Replacements in an antibody Fv directed against a glutaredoxin-like protein

The target was a glutaredoxin-like protein from Acidobacteriota: MEVKVYGTSWCEDTQRTLKQLSGFGVAYEYIDIEQDTEAARWVREQNGGKQRTPTLEVGGQILSVPDEEELESVLREKGFMA

The starting Fv, with heavy (H:) and light (L:) chains each numbered sequentially, was: VH: QVQLVQSGAEVKKPGSSVKVSCKASGGDSDLYVVSWVRQAPGQGLEWMGWIIPLIDKTNYAQKFQGRVIITADESSNTAYMELNSLKSEDTAVYYCAKAVDDDDDDDDDGFTIKFSIWGQGTMVTVSS VL: DIVLTQTPLSLPVSLGDQASISCRSSQSVEDSDGYSYLHWYLQKPGQSPKLLIYKVSKRDSGVPDRFSGSGSGTDFTLKISRVEAEDLGVYFCSQIGRGRRLTFGAGTKLELK

Structure prediction before any mutation:
Amino acid sequence: MEVKVYGTSWCEDTQRTLKQLSGFGVAYEYIDIEQDTEAARWVREQNGGKQRTPTLEVGGQILSVPDEEELESVLREKGFMA
Amino acid sequence: QVQLVQSGAEVKKPGSSVKVSCKASGGDSDLYVVSWVRQAPGQGLEWMGWIIPLIDKTNYAQKFQGRVIITADESSNTAYMELNSLKSEDTAVYYCAKAVDDDDDDDDDGFTIKFSIWGQGTMVTVSS
Amino acid sequence: DIVLTQTPLSLPVSLGDQASISCRSSQSVEDSDGYSYLHWYLQKPGQSPKLLIYKVSKRDSGVPDRFSGSGSGTDFTLKISRVEAEDLGVYFCSQIGRGRRLTFGAGTKLELK
């Protein structure tokens, strides 16, 4: 059971999402796609060929650049939030 | 709107150190990338380094490697640049700048790295 | 590191002139995402640098449309269609491409004849 965040540290949306996850008390794995060409390709595959960051995997569900409301909803649905 | 306010001017002796602060306030004042750039009198802009506080990552220009330390305190939205072993050629205005990923183009499949928010500058004078 | 070479270093103009400033990089500034993170700043005397153009050709908020950027590969240009007095100052190109090591050109001083 895991939350993964694929992004770059230079992306404001990525940093915002990481801060939201921390604020929710949700543990996550951060994958820096600038350092991982395979992960970057996977991100593009999930986004119609575009490198959209952050792209998350939340209990098997893929979220592309979610807003806080969507992220919180999926986290609760998947059991990552109490 | 977000503002960067830097600490005041300093006069230093050769061989000493200086630590300049840069506080973000107003709007979305979170630190996510802060760069330090200096400008000697009558000269161009010279990058010193940047910090990404969330992942505790820094990168320094080769010229300053070993003399510069860039840190941040996320709880106070303040970044710091410390320059050690000061020499007269370190006399300059020191700027902090905050990156903003603000690209309103719908077809972008990347992000924008631009430094659109700058502090007012801090004059550091090194003289014997 | 990527070296940016600006020409000319000084550009004397009359108000209303078209101005053109060149920035050449020592290697491609294109990132892995296909974009070139080449930017242009204006610094007026006693002021902090102000971002004008980012990603080669995009104007930052509030920048008049008389400013335009173009280029690709290693050759980039900033144009001002009709110079106004508020446009005088020093223009810098900058890049933050692969490696994320920021560099600046030496600057071009736009000044009255």
């Amino acid at each position: 059971m895991e939350v993964k965040v694929y992004g770059t540290s230079w992306c404001e949306d990525t940093q915002r999402t990481l801060k939201q996850l921390s604020g929710f008390g949700v543990a996550y794995e951060y994958i820096d796609i600038e350092q991982d060409t395979e992960a970057a390709r996977w991100v593009r595959e999930q986004n119609g060929g575009k490198q959209r960051t952050p792209t998350l995997e939340v209990g098997g569900q893929i979220l592309s650049v979610p807003d806080e409301e969507e992220l919180e909803s999926v986290l609760r649905e998947k059991g990552f939030m109490a | 709107q977000v503002q960067l306010v830097q600490s005041g001017a300093e006069v230093k002796k050769p061989g000493s150190s200086v630590k300049v602060s840069c506080k973000a306030s107003g709007g979305d004042s979170d630190l996510y990338v802060v760069s330090w750039v200096r400008q000697a009198p009558g000269q161009g802009l010279e990058w010193m380094g940047w910090i990404i506080p969330l992942i505790d990552k820094t990168n320094y220009a080769q010229k300053f490697q070993g003399r510069v330390i860039i840190t941040a305190d996320e709880s106070s939205n303040t970044a710091y640049m410390e320059l050690n072993s000061l020499k007269s050629e370190d006399t300059a205005v020191y700027y902090c700048a905050k990156a903003v990923d603000d690209d309103d183009d719908d077809d972008d499949d990347g992000f924008t790295i631009k430094f659109s928010i700058w502090g007012q500058g801090t004059m550091v004078t090194v003289s014997s | 590191d990527i070296v940016l070479t600006q020409t000319p270093l000084s550009l004397p103009v009359s108000l209303g002139d078209q101005a053109s400033i060149s920035c050449r990089s020592s290697q491609s500034v294109e990132d892995s995402d296909g974009y070139s993170y080449l930017h242009w700043y204006l610094q007026k005397p006693g002021q902090s640098p102000k971002l004008l153009i980012y990603k080669v050709s995009k104007r930052d908020s509030g920048v008049p449309d008389r400013f335009s950027g173009s280029g690709s590969g290693t050759d980039f240009t900033l144009k001002i269609s009709r110079v106004e007095a508020e446009d005088l100052g020093v223009y810098f190109c900058s890049q933050i491409g692969r490696g994320r090591r920021l560099t600046f050109g030496a600057g071009t001083k736009l000044e009255l004849k």

All structures and binding changes described here were predicted by computation, and none was observed experimentally.

(1) Replacing F with Y at position H:111, in CDR-H3, left predicted binding essentially unchanged. The phenylalanine had rested against target T8, W10 and C11, and the tyrosine retained T8 and C11 but not W10. The added hydroxyl brought no evident benefit, and the starting design remained the baseline.

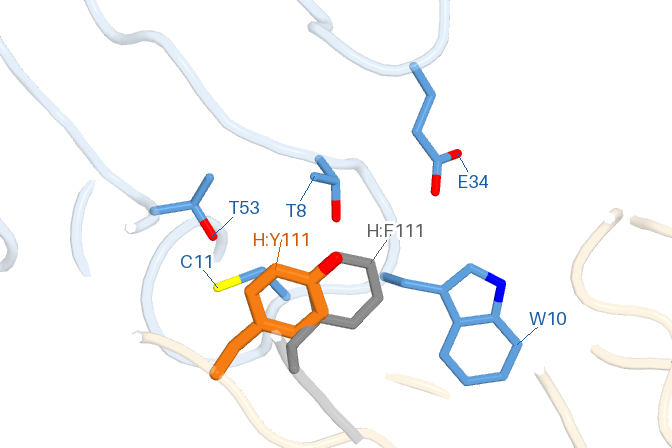
F to Y at position H:111 with target T8, W10, C11, E34 and T53; close-ups show the old side chain in gray, the new one in orange and target residues in blue. These views use one predicted model apiece and draw its polar contacts as dashes; the text follows the consensus of the predictions, so the two can differ.

(2) S to K at position L:32, in CDR-L1, made little difference to predicted affinity. The serine had no stable target contact, and the lysine only grazed target E34, forming no salt bridge despite their opposite charges. The serine was kept.

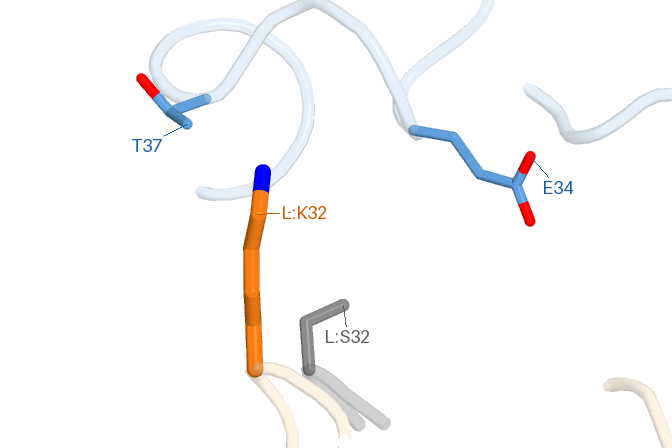
S to K at position L:32, with target E34 and T37.

(3) S to N at position L:32 also came out level in the prediction and was not adopted. The asparagine brushed target I33, E34, T37, R44 and Q51, but its amide found no steady hydrogen-bond partner, suggesting a peripheral position.

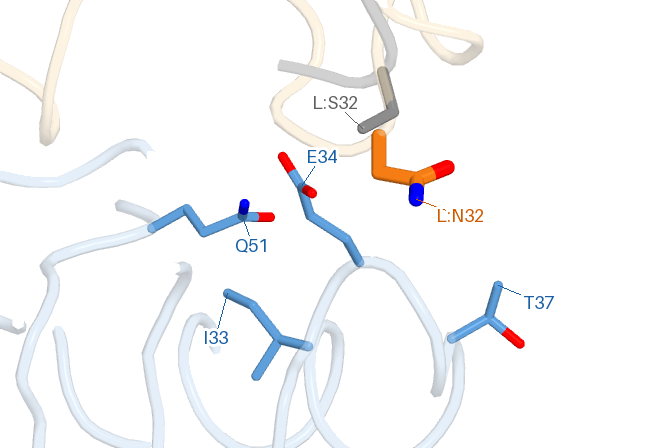
S to N at position L:32, with target I33, E34, T37 and Q51.

(4) With D to S at position H:109, in CDR-H3, predicted binding was about the same. The aspartate had lain against target K50, whereas the smaller, neutral serine just reached target Q51. Elsewhere, H:Y32 gained contact with target W10 and C11, including a hydrogen bond to the W10 backbone. Gains and losses may have balanced, and the baseline stood.

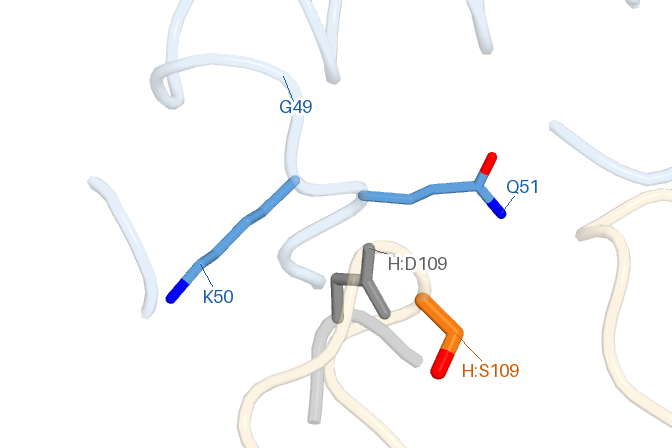
D to S at position H:109, with target G49, K50 and Q51.

(5) L to Y at position H:31, in CDR-H1, combined with D to T at position H:101, in CDR-H3, left predicted affinity roughly unchanged. The tyrosine settled against target E12 and Q15, where the leucine had only skimmed Q15. The threonine hydrogen-bonded to target E12, replacing an acid that had sat against another acid. However, the pose shifted and H:Y32 lost its contacts with target E12 and Q15, possibly offsetting these gains. Neither replacement was retained.

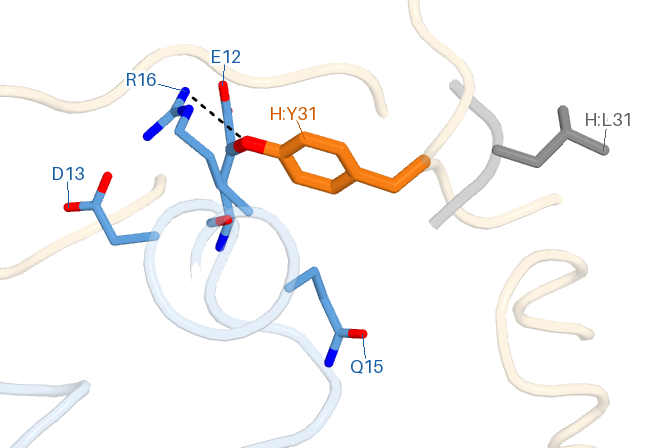
L to Y at position H:31, with target E12, D13, Q15 and R16.

(6) G to D at position H:110, in CDR-H3, together with R to Y at position L:100, in CDR-L3, reduced predicted binding. The glycine had lightly touched target Q51, while the arginine had flanked target W10 and formed a salt bridge with target E34. The variant could not be placed reliably and was discarded. Loss of the charge pair is a plausible cause, but so is adding an acidic side chain to an already acidic loop.

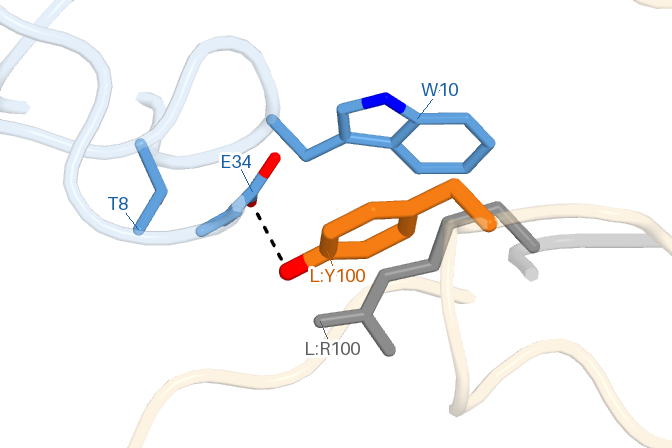
R to Y at position L:100, with target T8, W10 and E34.

(7) L to V at position H:54, in CDR-H2, increased predicted affinity. Like the leucine, the valine sat against Q15, L18 and K19 on a target helix. Nearby, H:I55 gained contact with target Y30 and H:K57 formed a salt bridge with target D32, while H:D109 parted from target K50. The shorter hydrophobic side chain may have let the loop settle closer to the target strand. This variant became the baseline.

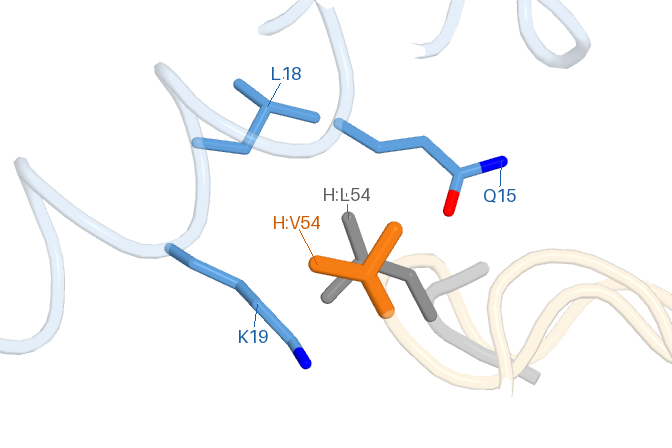
L to V at position H:54, with target Q15, L18 and K19.

(8) W to L at position H:50, in CDR-H2, paired with F to Y at position H:111, came out far behind in the prediction and was dropped. Both original rings had bordered target W10, with H:F111 also meeting target C11, and the variant yielded no dependable pose. Since tyrosine at H:111 had been tolerated in the starting design, losing the broad tryptophan surface is the likelier cause, although that replacement was never tested alone.

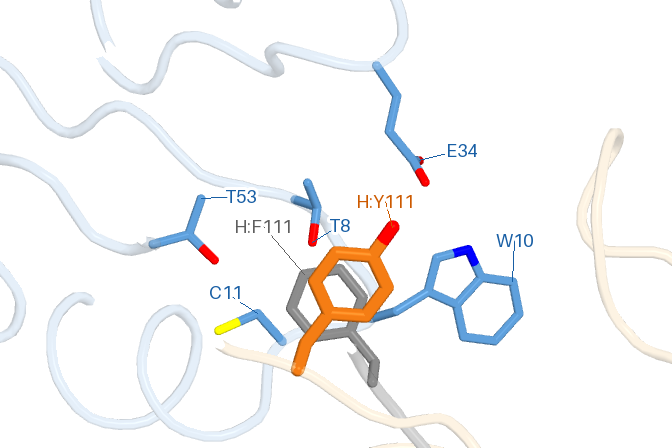
F to Y at position H:111, with target T8, W10, C11, E34 and T53.

(9) After I to R at position H:52, in CDR-H2, predicted affinity decreased sharply. The isoleucine had fitted against target S9 and W10, whereas the arginine variant had no well-defined binding mode. A long, charged side chain was probably hard to accommodate there, and the baseline was retained.

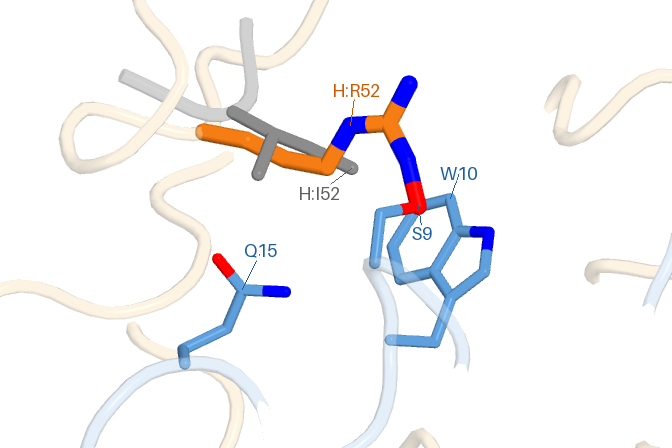
I to R at position H:52, with target S9, W10 and Q15.

(10) I to H at position H:52 also greatly reduced predicted binding, again leaving the pose uncertain. Histidine is shorter than arginine and usually neutral, so charge alone is unlikely to explain both results. The surface at target S9 and W10 appeared to prefer a compact aliphatic partner, and the isoleucine stayed.

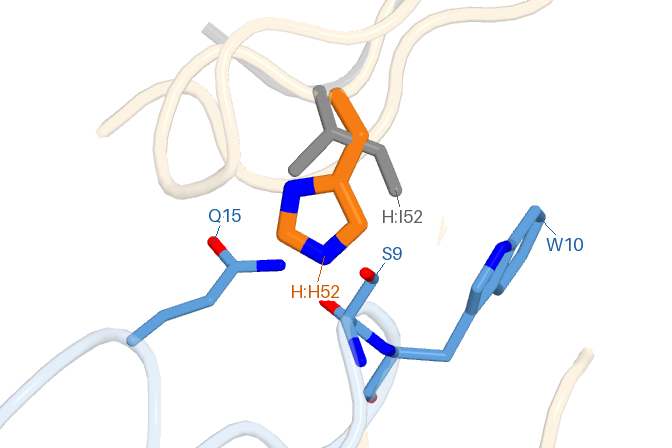
I to H at position H:52, superimposed on the baseline pose, with target S9, W10 and Q15.

(11) With I to W at position H:55, in CDR-H2, the modelled interface deteriorated. The isoleucine had contacted target S9 and Y30, but no trustworthy contacts could be assigned to the tryptophan. Its rigid indole may have been too bulky for that space, and it was not carried forward.

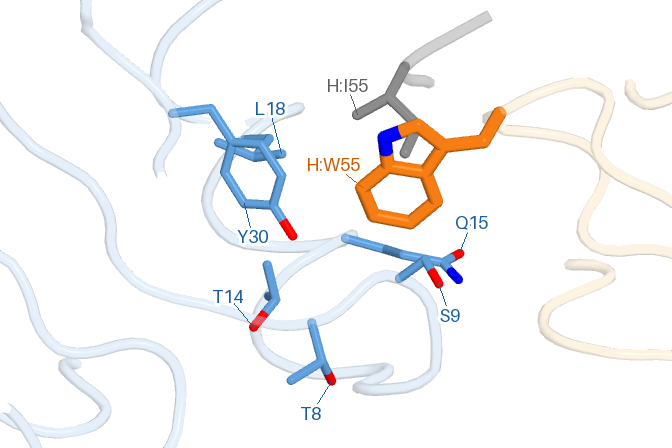
I to W at position H:55, with target T8, S9, T14, Q15, L18 and Y30.

(12) V to A at position H:54 caused a large decrease in predicted affinity. The valine had covered target Q15, L18 and K19, and the alanine variant could not be positioned with confidence. Taken with variant 7, this suggested an optimal size, with leucine larger than needed and a lone methyl group too small to reach the helix. The valine was kept.

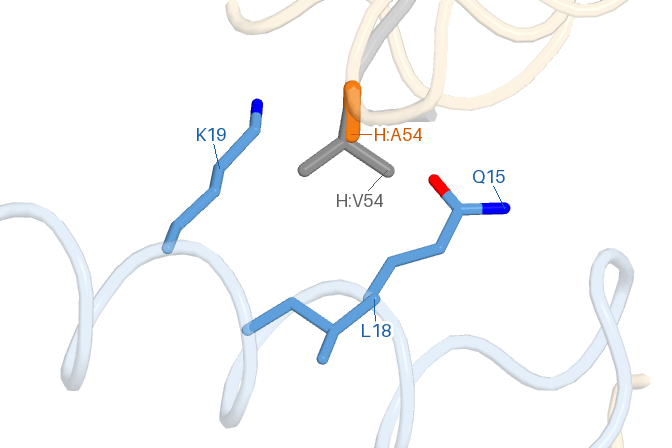
V to A at position H:54, with target Q15, L18 and K19.

(13) I to L at position H:55, together with I to L at position L:96, in CDR-L3, improved predicted binding. H:L55 kept the contacts with target S9 and Y30 and additionally reached target L18, while L:L96 lay against target W10 as the isoleucine had. Altered branching may have improved the hydrophobic fit without adding bulk, but the two contributions were not separated. Both replacements entered the baseline.

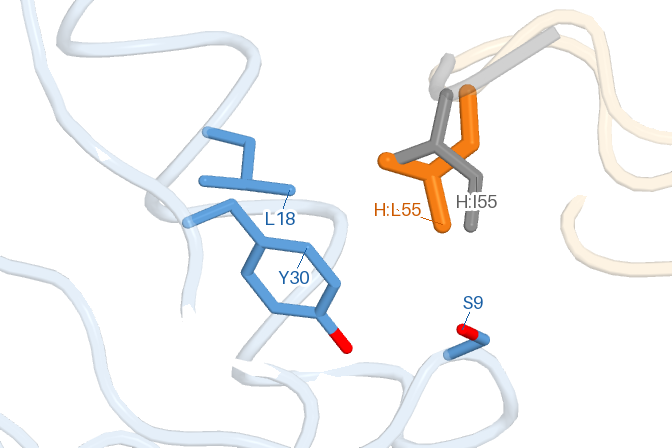
I to L at position H:55, with target S9, L18 and Y30.

(14) When V to W at position H:33, in CDR-H1, was combined with D to L at position L:33, in CDR-L1, the modelled interface deteriorated severely. The valine had adjoined target W10, the aspartate had made no lasting target contact, and the variant gave no reliable pose. Crowding of target W10 by a second indole is a reasonable inference, though the light-chain replacement may have contributed. Both were set aside.

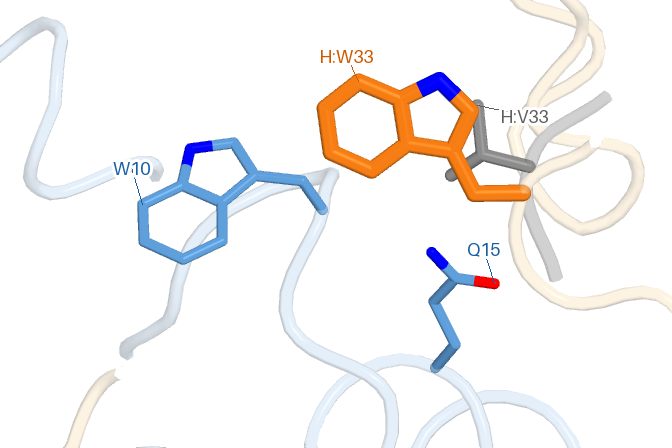
V to W at position H:33, with target W10 and Q15.

(15) L to Q at position H:55 came out behind in the prediction. The glutamine preserved the leucine's contacts with target S9, L18 and Y30 and added a hydrogen bond to S9, so contacts alone did not explain the result. Burying a polar amide beside hydrophobic side chains may have cost more than the bond returned. The leucine remained.

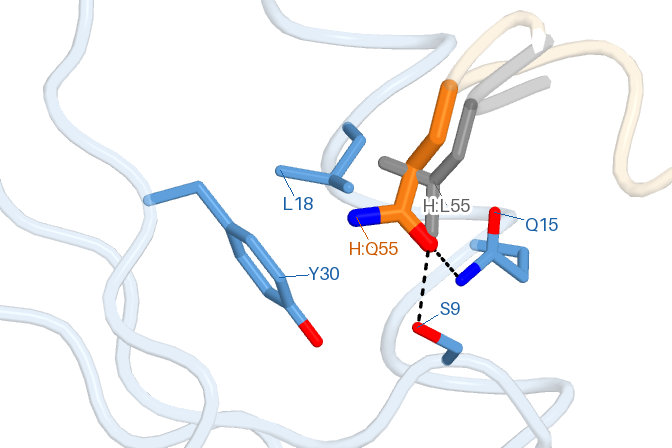
L to Q at position H:55, with target S9, Q15, L18 and Y30.

(16) D to Y at position H:109 had no appreciable effect on predicted binding and was not kept. The aspartate had no persistent target contact in this baseline, and the tyrosine only grazed target Q51. As with serine earlier, the side chain seemed too peripheral to matter.

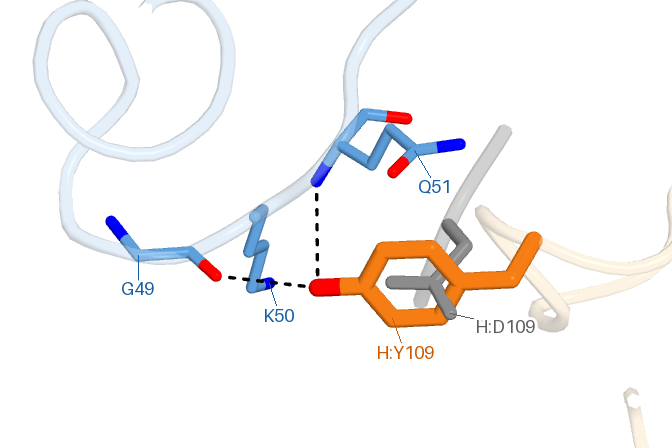
D to Y at position H:109, with target G49, K50 and Q51.

(17) Y to G at position H:32, in CDR-H1, came out ahead in the prediction. The tyrosine had leaned on target E12 and Q15, with a backbone hydrogen bond to Q15, whereas the glycine scarcely touched Q15. In exchange, H:D30 closed against target K19, and H:T112 hydrogen-bonded to the backbone of target W10 through both its own backbone and its side chain. Removing the ring may have given the neighbouring loops room to approach. The glycine joined the baseline.

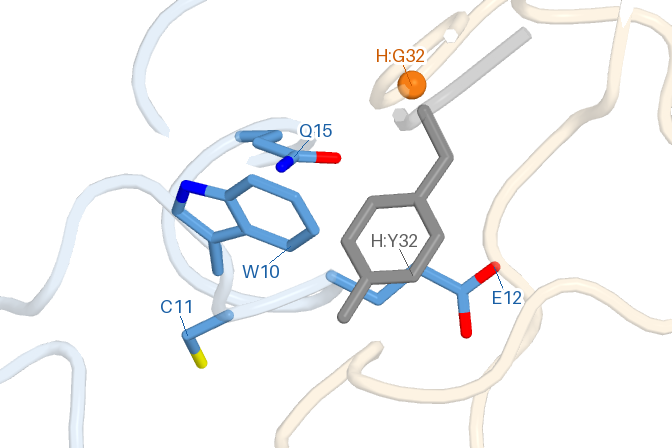
Y to G at position H:32, with target W10, C11, E12 and Q15.

The best design overall was variant 17, carrying H:G32, H:V54, H:L55 and L:L96. Its predicted binding was greatly improved over the starting design, although the interface was modelled with only moderate confidence. Its sequence was: VH: QVQLVQSGAEVKKPGSSVKVSCKASGGDSDLGVVSWVRQAPGQGLEWMGWIIPVLDKTNYAQKFQGRVIITADESSNTAYMELNSLKSEDTAVYYCAKAVDDDDDDDDDGFTIKFSIWGQGTMVTVSS VL: DIVLTQTPLSLPVSLGDQASISCRSSQSVEDSDGYSYLHWYLQKPGQSPKLLIYKVSKRDSGVPDRFSGSGSGTDFTLKISRVEAEDLGVYFCSQLGRGRRLTFGAGTKLELK

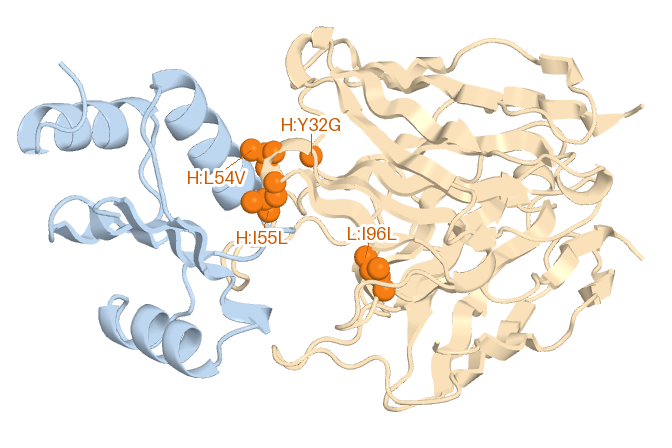
The final complex, with the target in pale blue, the binder in pale orange and side chains that differ from the start as orange spheres.

For this target, the predictions favored a close hydrophobic enclosure of target W10, formed by aliphatic H:V33, H:I52 and L:L96 and aromatic H:W50 and H:F115, with another aromatic ring at H:111 against target C11. Beside it, they favored medium-sized aliphatic side chains: valine at H:54 against the target helix, and leucine at H:55 against target S9, L18 and Y30. Salt bridges surrounded this core, joining H:D30, H:K57 and L:R100 to target K19, D32 and E34, respectively. Glycine was preferred to tyrosine at H:32, perhaps because it let H:T112 reach the target backbone.

The predictions disfavored arginine or histidine at H:52, alanine at H:54, and bulky or polar residues at H:55. Less certainly, because these replacements came in pairs, they argued against enlarging H:V33, shrinking H:W50 or removing the charge of L:R100. The replacements tried at L:32 and H:109 offered no predicted gain.